# Mutating a minibinder against integrase

The surface of integrase that this binder covers is a patch of aromatic and aliphatic side chains, contributed by helices and nearby loops, with acidic and basic residues alongside. The binder, a 94-residue minibinder, meets it with its second and third helices.

Target sequence: MSKPFDMELFLGGVLSGSYSTRQRHLRQAKAIQVAIFNRWHKDNPWAWQQKHLAWFLNHHVNSYAESTRYYYLLTIHFLTLRLGKPWRFEG

Starting binder: HFSLEDIKEARRLFKQFEKMFKRFLKEAKKKNIPDLVRQLKIYRKDAKAQYKKIDEDPKKVVDYLKRALRFLKQLFDFKIQQHKEEQEEQQQQQ

Co-folded model of the target and the binder:
């Protein structure tokens, strides 16, 4: 796939905070997208399930510093808001 | 006058986006897919907000609208197919 699903447009209007904060969330959303695509070949968030995001948290984020992990949880919250899903994840 | 060509292109692309939005909205309502109706309206609102910046940076608006046209089609096509599969799954479970 030469062009991944557009995460910037997908999250347009839902991200809050300063420009740098929104860019950090966008970078994290793209990292999630790459990881899920590498495992399941799904770059489109509307095709994701709760298990895909839970997997990312457990396999990629658990070893990160606490502040980085918390920031990823916020990014996932924005993803679930845009998806309209009530998914909850352990901090 | 450097930006005149970009302004013309942005206007053309926005008309194309509005036409695509109206077509997709009509189909989403016909098929009774309220989540798709809501999602289409979100991205139309975003596109209108970007289009309002046409006089500030018309090249940026052109670049955005090209991406937005592709994105809106991807959203629509995915949601229509997902709806179709969900209906087929319900029918098989009877």
């Amino acid at each position: 796939m030469s062009k991944p699903f557009d995460m910037e447009l997908f999250l347009g209007g839902v991200l809050s905070g300063s420009y740098s904060t929104r860019q950090r969330h966008l970078r994290q959303a793209k990292a999630i997208q790459v990881a899920i695509f590498n495992r399941w070949h799904k770059d489109n968030p509307w095709a994701w399930q709760q298990k895909h995001l839970a997997w990312f948290l457990n396999h990629h984020v658990n070893s990160y510093a606490e502040s980085t992990r918390y920031y990823y949880l916020l990014t996932i919250h924005f993803l679930t808001l845009r998806l309209g899903k009530p998914w909850r994840f352990e901090g | 006058h450097f930006s005149l060509e970009d302004i013309k292109e942005a206007r053309r692309l926005f008309k194309q986006f509005e036409k695509m939005f109206k077509r997709f909205l009509k189909e989403a309502k016909k098929k009774n897919i309220p989540d798709l109706v809501r999602q289409l309206k979100i991205y139309r609102k975003d596109a209108k907000a970007q289009y309002k910046k046409i006089d500030e940076d018309p090249k940026k608006v052109v670049d955005y609208l090209k991406r937005a046209l592709r994105f809106l089609k991807q959203l629509f096509d995915f949601k229509i197919q997902q709806h179709k599969e969900e209906q087929e799954e319900q029918q098989q479970q009877q």

All structures and binding effects here are computed rather than measured, so they may be mistaken.

The target's hydrophobic patch comprises F5, L9, F10, W46 and A47. Its acidic neighbors are D6 and E8, and its basic ones are K3, R82 and K85. Every mutation is in the binder, and each mutant is built from and compared with the template, meaning the best design so far.

## Y43W

Binder Y43, on helix 2, lies against target F10 and W46 and hydrogen-bonds to the F10 backbone. Taken on its own, Y43W is predicted to favor binding, and the mutant becomes the template.

Tryptophan gives up the hydrogen bond and W46, but spans target L9, F10 and R82. Elsewhere, binder D46 gains a salt bridge to target R82, while binder R38 and Q39 reach target G84 and the L83 backbone, respectively. The broader ring may seat helix 2 better.

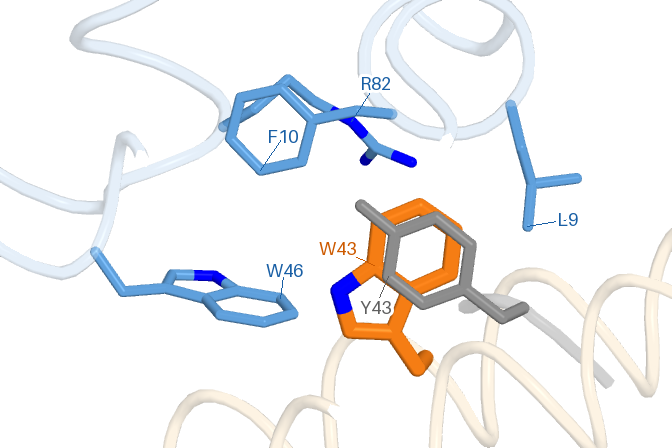
Y43W with target L9, F10, W46 and R82, showing the old side chain in gray, the new one in orange and target residues in blue. Dashes in these pictures mark polar contacts in a single prediction; a bond that most other predictions lack is treated as absent in the text.

## L75A

Binder L75, on helix 3, rests against target W46. The prediction classifies L75A as strongly affinity-reducing, so leucine stays.

Alanine only grazes target F5, and several helix 2 contacts disappear, including that of binder W43 with target L9. In this template, shortening the side chain probably leaves a gap beside W46.

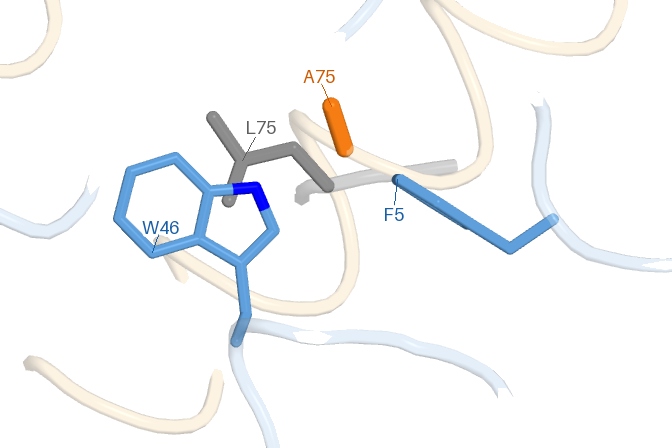
L75A with target F5 and W46.

## I42W, W43M, R67M and F78R

On helix 2, I42 brushes target R82, and W43 contacts target L9, F10 and R82. On helix 3, R67 pairs with target D6 and E8 and touches L9, while F78 covers target N44, W46 and A47. Basically, these four mutations push predicted binding far downward, and none is kept.

The mutant cannot be placed reliably on the target. It loses a charge and two aromatic rings while gaining bulk elsewhere, so this comparison cannot apportion blame.

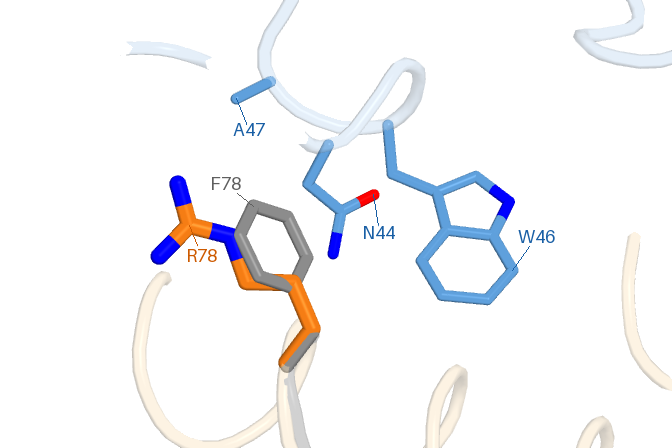
F78R with target N44, W46 and A47, the mutant overlaid on the template's pose.

## W43I

Here only binder W43, which spans target L9, F10 and R82, changes. By the model's reckoning, the W43I mutant is a much weaker binder than the template.

Isoleucine scarcely reaches target L9. Binder Q39 and I42 find new contacts, but the bridge from binder D46 to target R82 is lost. With these neighbors, a short, beta-branched side chain seems unable to replace the ring.

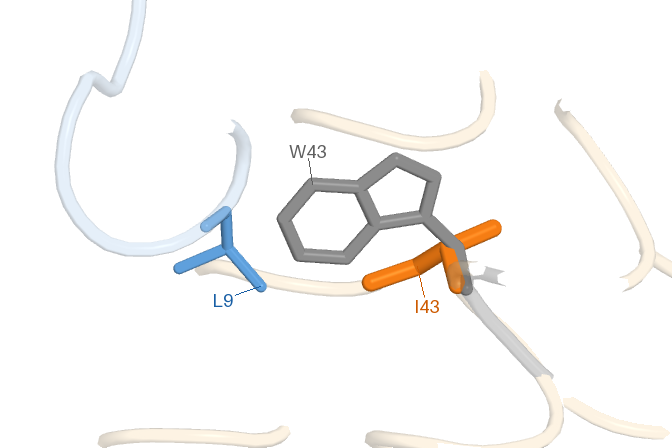
W43I with target L9, the old binder overlaid on the new pose.

## F78R

Binder F78 sits against target N44, W46 and A47. With F78R, the binder is predicted to be a far weaker hit than the template.

No dependable pose emerges. A likely explanation is that arginine brings a charge, costly to strip of water, onto a largely nonpolar spot. This mutation alone could account for the earlier four-mutation result, though its companions may also have hurt.

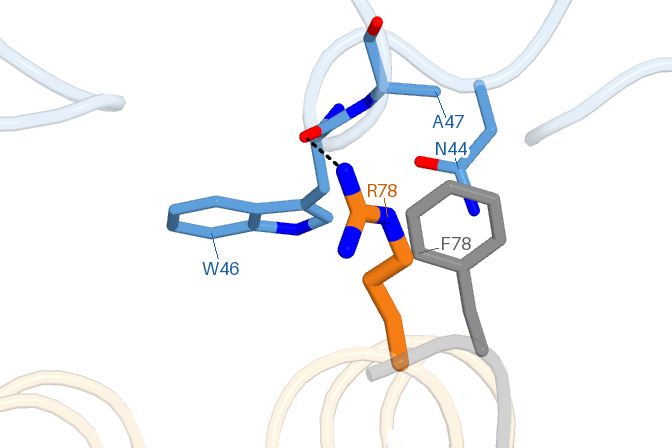
F78R with target N44, W46 and A47.

## R67P

Binder R67 forms salt bridges with target D6 and E8 and leans on L9. In isolation, R67P is predicted to disfavor binding heavily, and it is dropped.

The modelled placement is too uncertain to interpret. Proline removes the positive charge and also lacks the backbone NH that a helix uses for hydrogen bonding, so either effect could contribute.

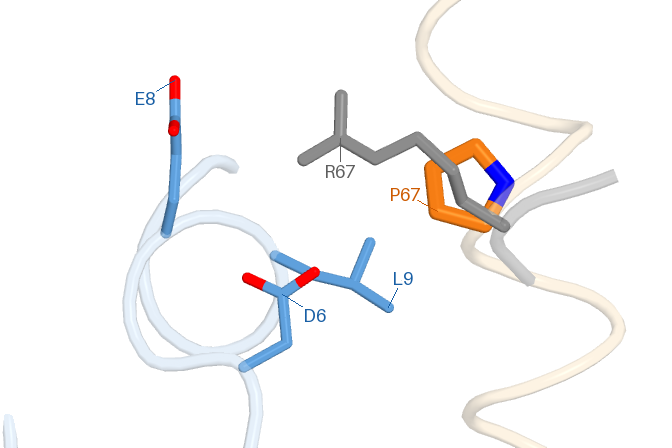
R67P with target D6, E8 and L9.

## K79F

Binder K79, on helix 3, makes only glancing contact with target W46 in the template. In essence, K79F pushes predicted binding upward, and the template now carries Y43W and K79F.

Phenylalanine settles against target W46, although binder R38 no longer nestles against target G84. An aromatic ring plausibly covers the tryptophan better than a flexible, charged lysine does.

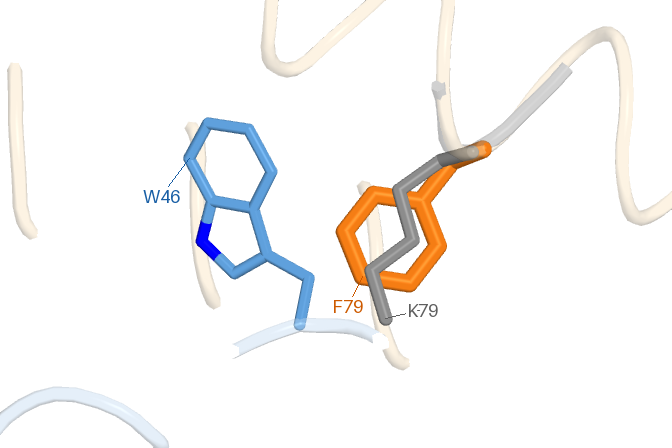
K79F with target W46.

## D35E

Binder D35, on helix 2, makes a salt bridge with target K85. The computed classification for D35E is sharply affinity-reducing, so aspartate remains.

Glutamate finds no stable partner. Binder Q39 also loses its bond to the target R82 backbone, and binder R67 leaves target L9. The charge is unchanged, which suggests that one extra methylene spoils the geometry of the pair.

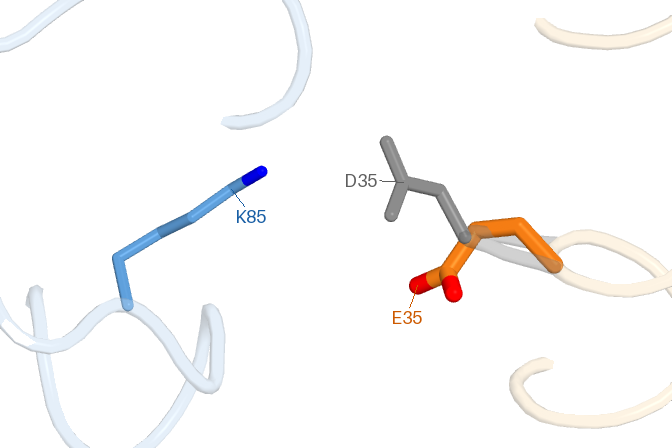
D35E with target K85.

## D46N, R67I, A68G and R70K

On helix 2, D46 pairs with target R82. On helix 3, R67 engages target D6, E8 and L9, A68 skims target L9, and R70 lies against target K3. By the model's reckoning, this mutant binds far more weakly than the template.

There is no trustworthy pose to inspect. Lost salt bridges and a helix-loosening glycine are both plausible causes, but they cannot be separated here.

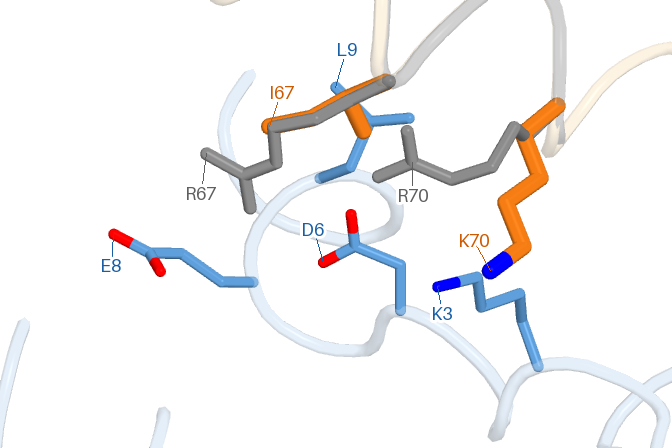
R67I and R70K with target K3, D6, E8 and L9, the mutant overlaid on the template's pose.

## Q39L

Binder Q39, on helix 2, hydrogen-bonds to target W46 and to the backbone of R82 and L83. The binder with Q39L is predicted to be a hit comparable to the template, which stays unchanged.

Leucine trades those bonds for nonpolar contact with target W46. Binder W43 and Q74 gain contacts, while binder D46 loses its salt bridge and binder F71 parts from target W46. The gains and losses may roughly cancel.

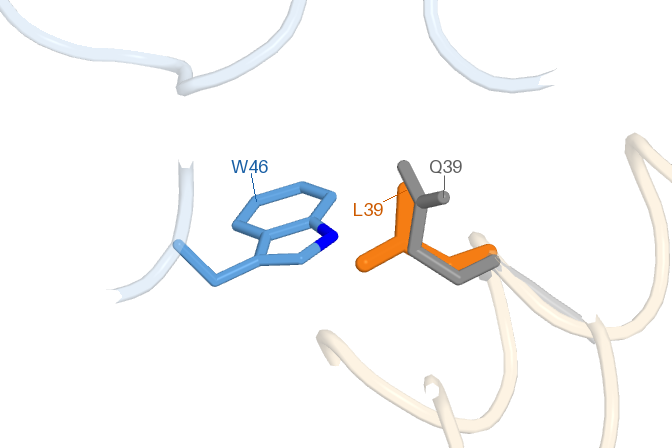
Q39L with target W46, the old binder overlaid on the new pose.

## R38M

Binder R38, on helix 2, hydrogen-bonds to the target G84 backbone but sits near the like charge of target K85. By itself, R38M appears binding-neutral in the prediction and is not carried forward.

Methionine rests against target G84. Relief from charge repulsion perhaps offsets the missing hydrogen bond.

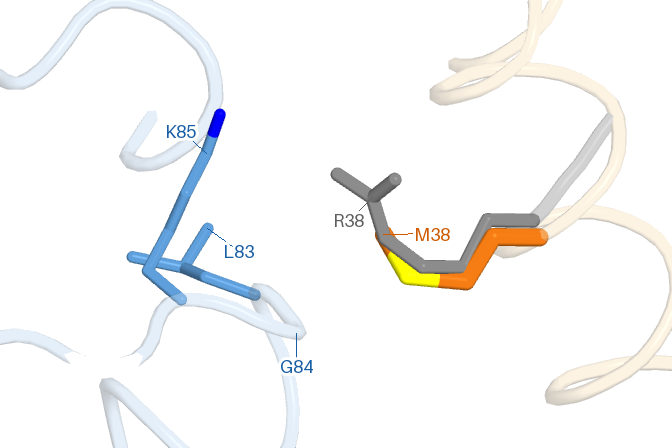
R38M with target L83, G84 and K85.

## R67W

This mutation puts tryptophan in place of the binder arginine that meets target D6, E8 and L9. The mutant is classed as strongly affinity-reducing in the computation and is set aside.

Its position on the target is unresolved. Tryptophan could in principle cover L9, but it cannot balance the acidic pair, and its bulk may fit poorly.

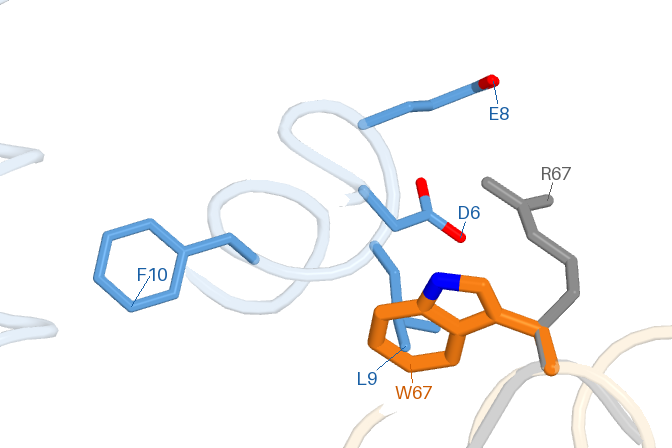
R67W with target D6, E8, L9 and F10, the mutant overlaid on the template's pose.

## R67I

Binder R67, the partner of target D6, E8 and L9, now becomes isoleucine with no accompanying mutations. Basically, R67I sends predicted binding steeply downward, so arginine is retained.

Again no reliable pose is found. Proline, tryptophan and isoleucine differ greatly in shape yet fare alike, which points to the lost salt bridges as the shared cause.

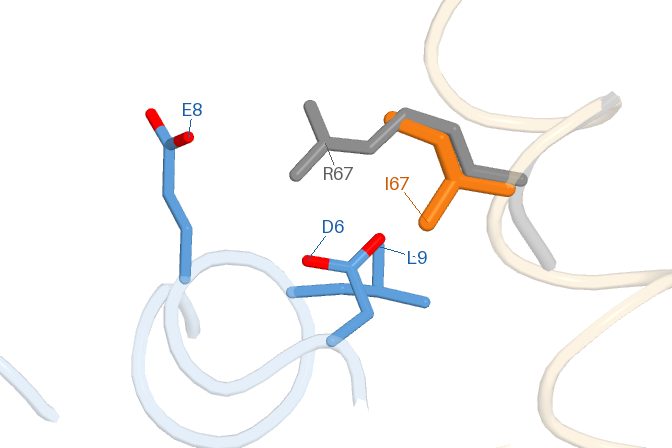
R67I with target D6, E8 and L9, the mutant overlaid on the template's pose.

## L75F

Binder L75 contacts target W46. As the model reckons it, the L75F mutant is a weaker binder than the template.

Phenylalanine still touches target W46, but binder R67 loses contact with target L9. The larger ring gains no new partner and may nudge helix 3 out of position.

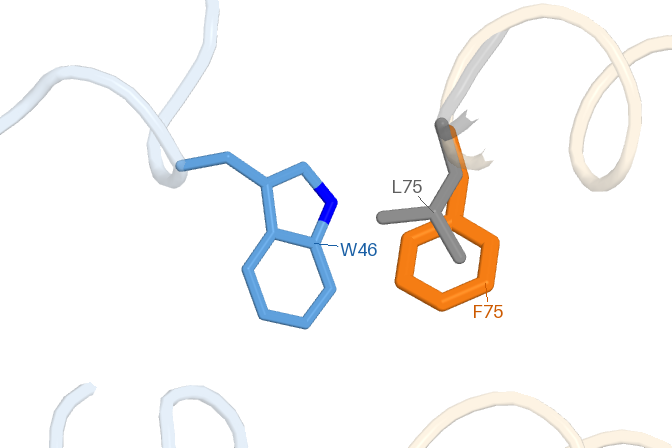
L75F with target W46.

## F71Y

Binder F71, on helix 3, sits amid target F5, L9, F10 and W46. With F71Y, the binder is expected to be a much weaker hit than the template.

The complex can no longer be modelled with confidence. Tyrosine adds only a hydroxyl, but these nonpolar surroundings probably offer it little room and no good hydrogen-bond partner.

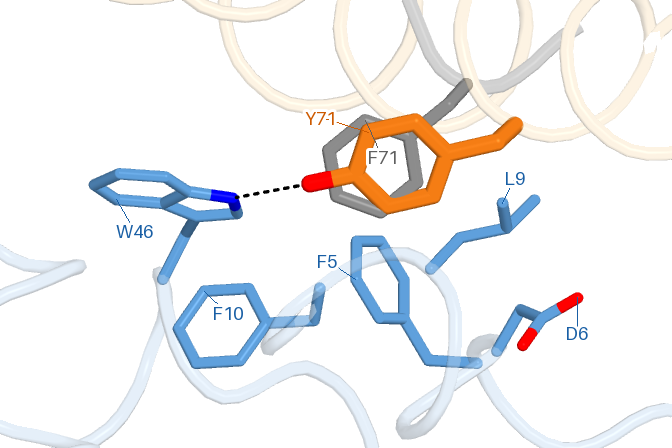
F71Y with target F5, D6, L9, F10 and W46.

## W43L, F71L, L75A and Q90A

Binder W43 touches target L9, F10 and R82. On helix 3, F71 meets target F5, L9, F10 and W46, L75 meets target W46, and Q90 has no lasting target contact. Taken together, the four mutations are predicted to favor binding, and all enter the template.

L71 keeps the partners that phenylalanine had, A75 still reaches target W46, L43 just brushes target R82, and A90 remains uninvolved. Binder Q39 now lies against target W46 and bonds to the R82 side chain instead of its backbone. Binder I42 also settles onto R82, while binder D46 loses its salt bridge.

Recall that L75A alone is strongly unfavorable in an earlier template. Shrinking several side chains together may let the helices reseat, where shrinking one leaves a gap. No single mutation can take the credit.

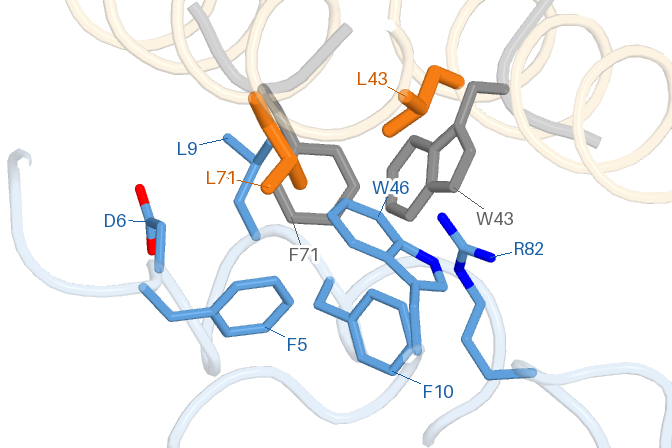
F71L and W43L with target F5, D6, L9, F10, W46 and R82.

## L71Y

Binder L71 now occupies the site formed by target F5, L9, F10 and W46. The prediction classifies L71Y as affinity-reducing, so leucine stays.

Tyrosine touches the same residues, but the hydrogen bonds of helix 2 rearrange. Binder R38 and Q39 gain backbone bonds around target R82, while Q39 loses its previous ones. As with F71Y, a bulky ring with a polar tip seems ill-suited here.

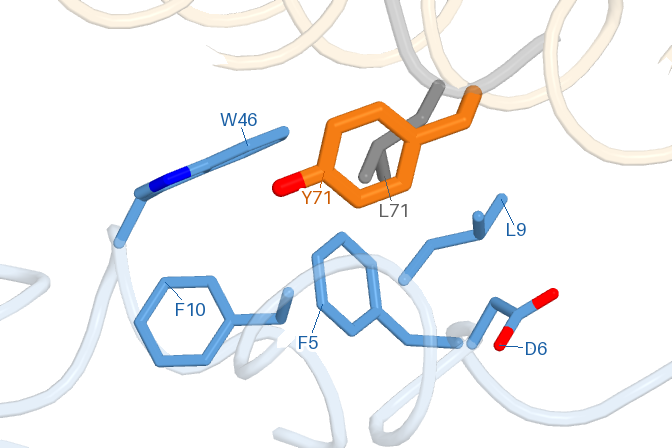
L71Y with target F5, D6, L9, F10 and W46.

## L71M

Methionine replaces the same binder leucine among target F5, L9, F10 and W46. Put simply, L71M pushes predicted binding far downward and is not kept.

No convincing pose is available, so contacts cannot explain the size of the drop. Methionine is also hydrophobic, but its flexible, unbranched chain may fill the site less snugly than leucine or phenylalanine.

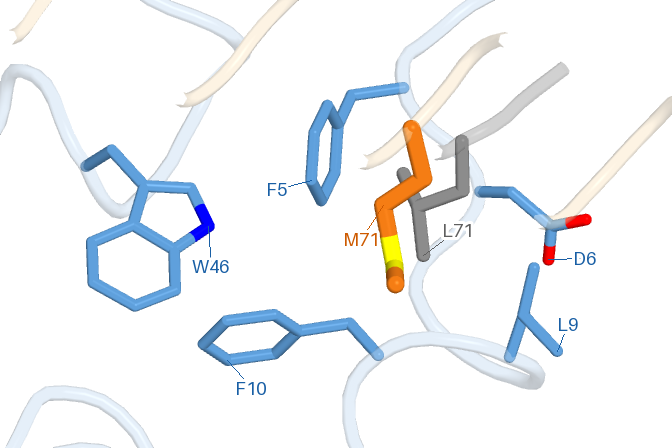
L71M with target F5, D6, L9, F10 and W46.

## The resulting design

The best design overall carries Y43L, F71L, L75A, K79F and Q90A relative to the start. It is predicted to bind far better than the starting binder, and its interface is modelled with confidence.

Final binder: HFSLEDIKEARRLFKQFEKMFKRFLKEAKKKNIPDLVRQLKILRKDAKAQYKKIDEDPKKVVDYLKRALRLLKQAFDFFIQQHKEEQEEAQQQQ

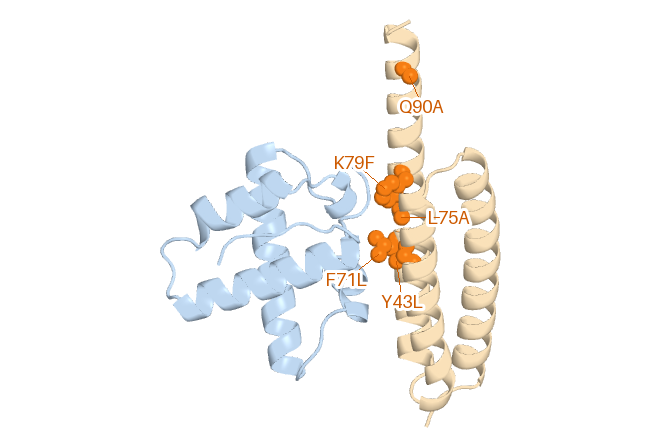
The whole final complex, with the target in pale blue, the binder in pale orange and side chains that differ from the start as orange spheres.

## What this target wants from a binder

The predictions favor a hydrophobic face on helix 3. Binder position 71 sits among target F5, L9, F10 and W46 and suits leucine or phenylalanine, depending on its neighbors. Phenylalanines at 78 and 79 cover target W46. Beside this core, the predictions favor well-placed charges: arginine at 67 for target D6 and E8, and aspartate over glutamate at 35, although its bridge to target K85 is not among the final contacts.

Binder positions 43, 71 and 75 seem best chosen as a set, with leucine, leucine and alanine the most favored combination tried. Positions 38 and 39, which meet the target around R82 to G84, tolerate methionine and leucine respectively without predicted gain.

The predictions argue against uncharged replacements at 67, arginine at 78, tyrosine or methionine at 71, phenylalanine at 75, and isolated cuts to isoleucine at 43 or alanine at 75.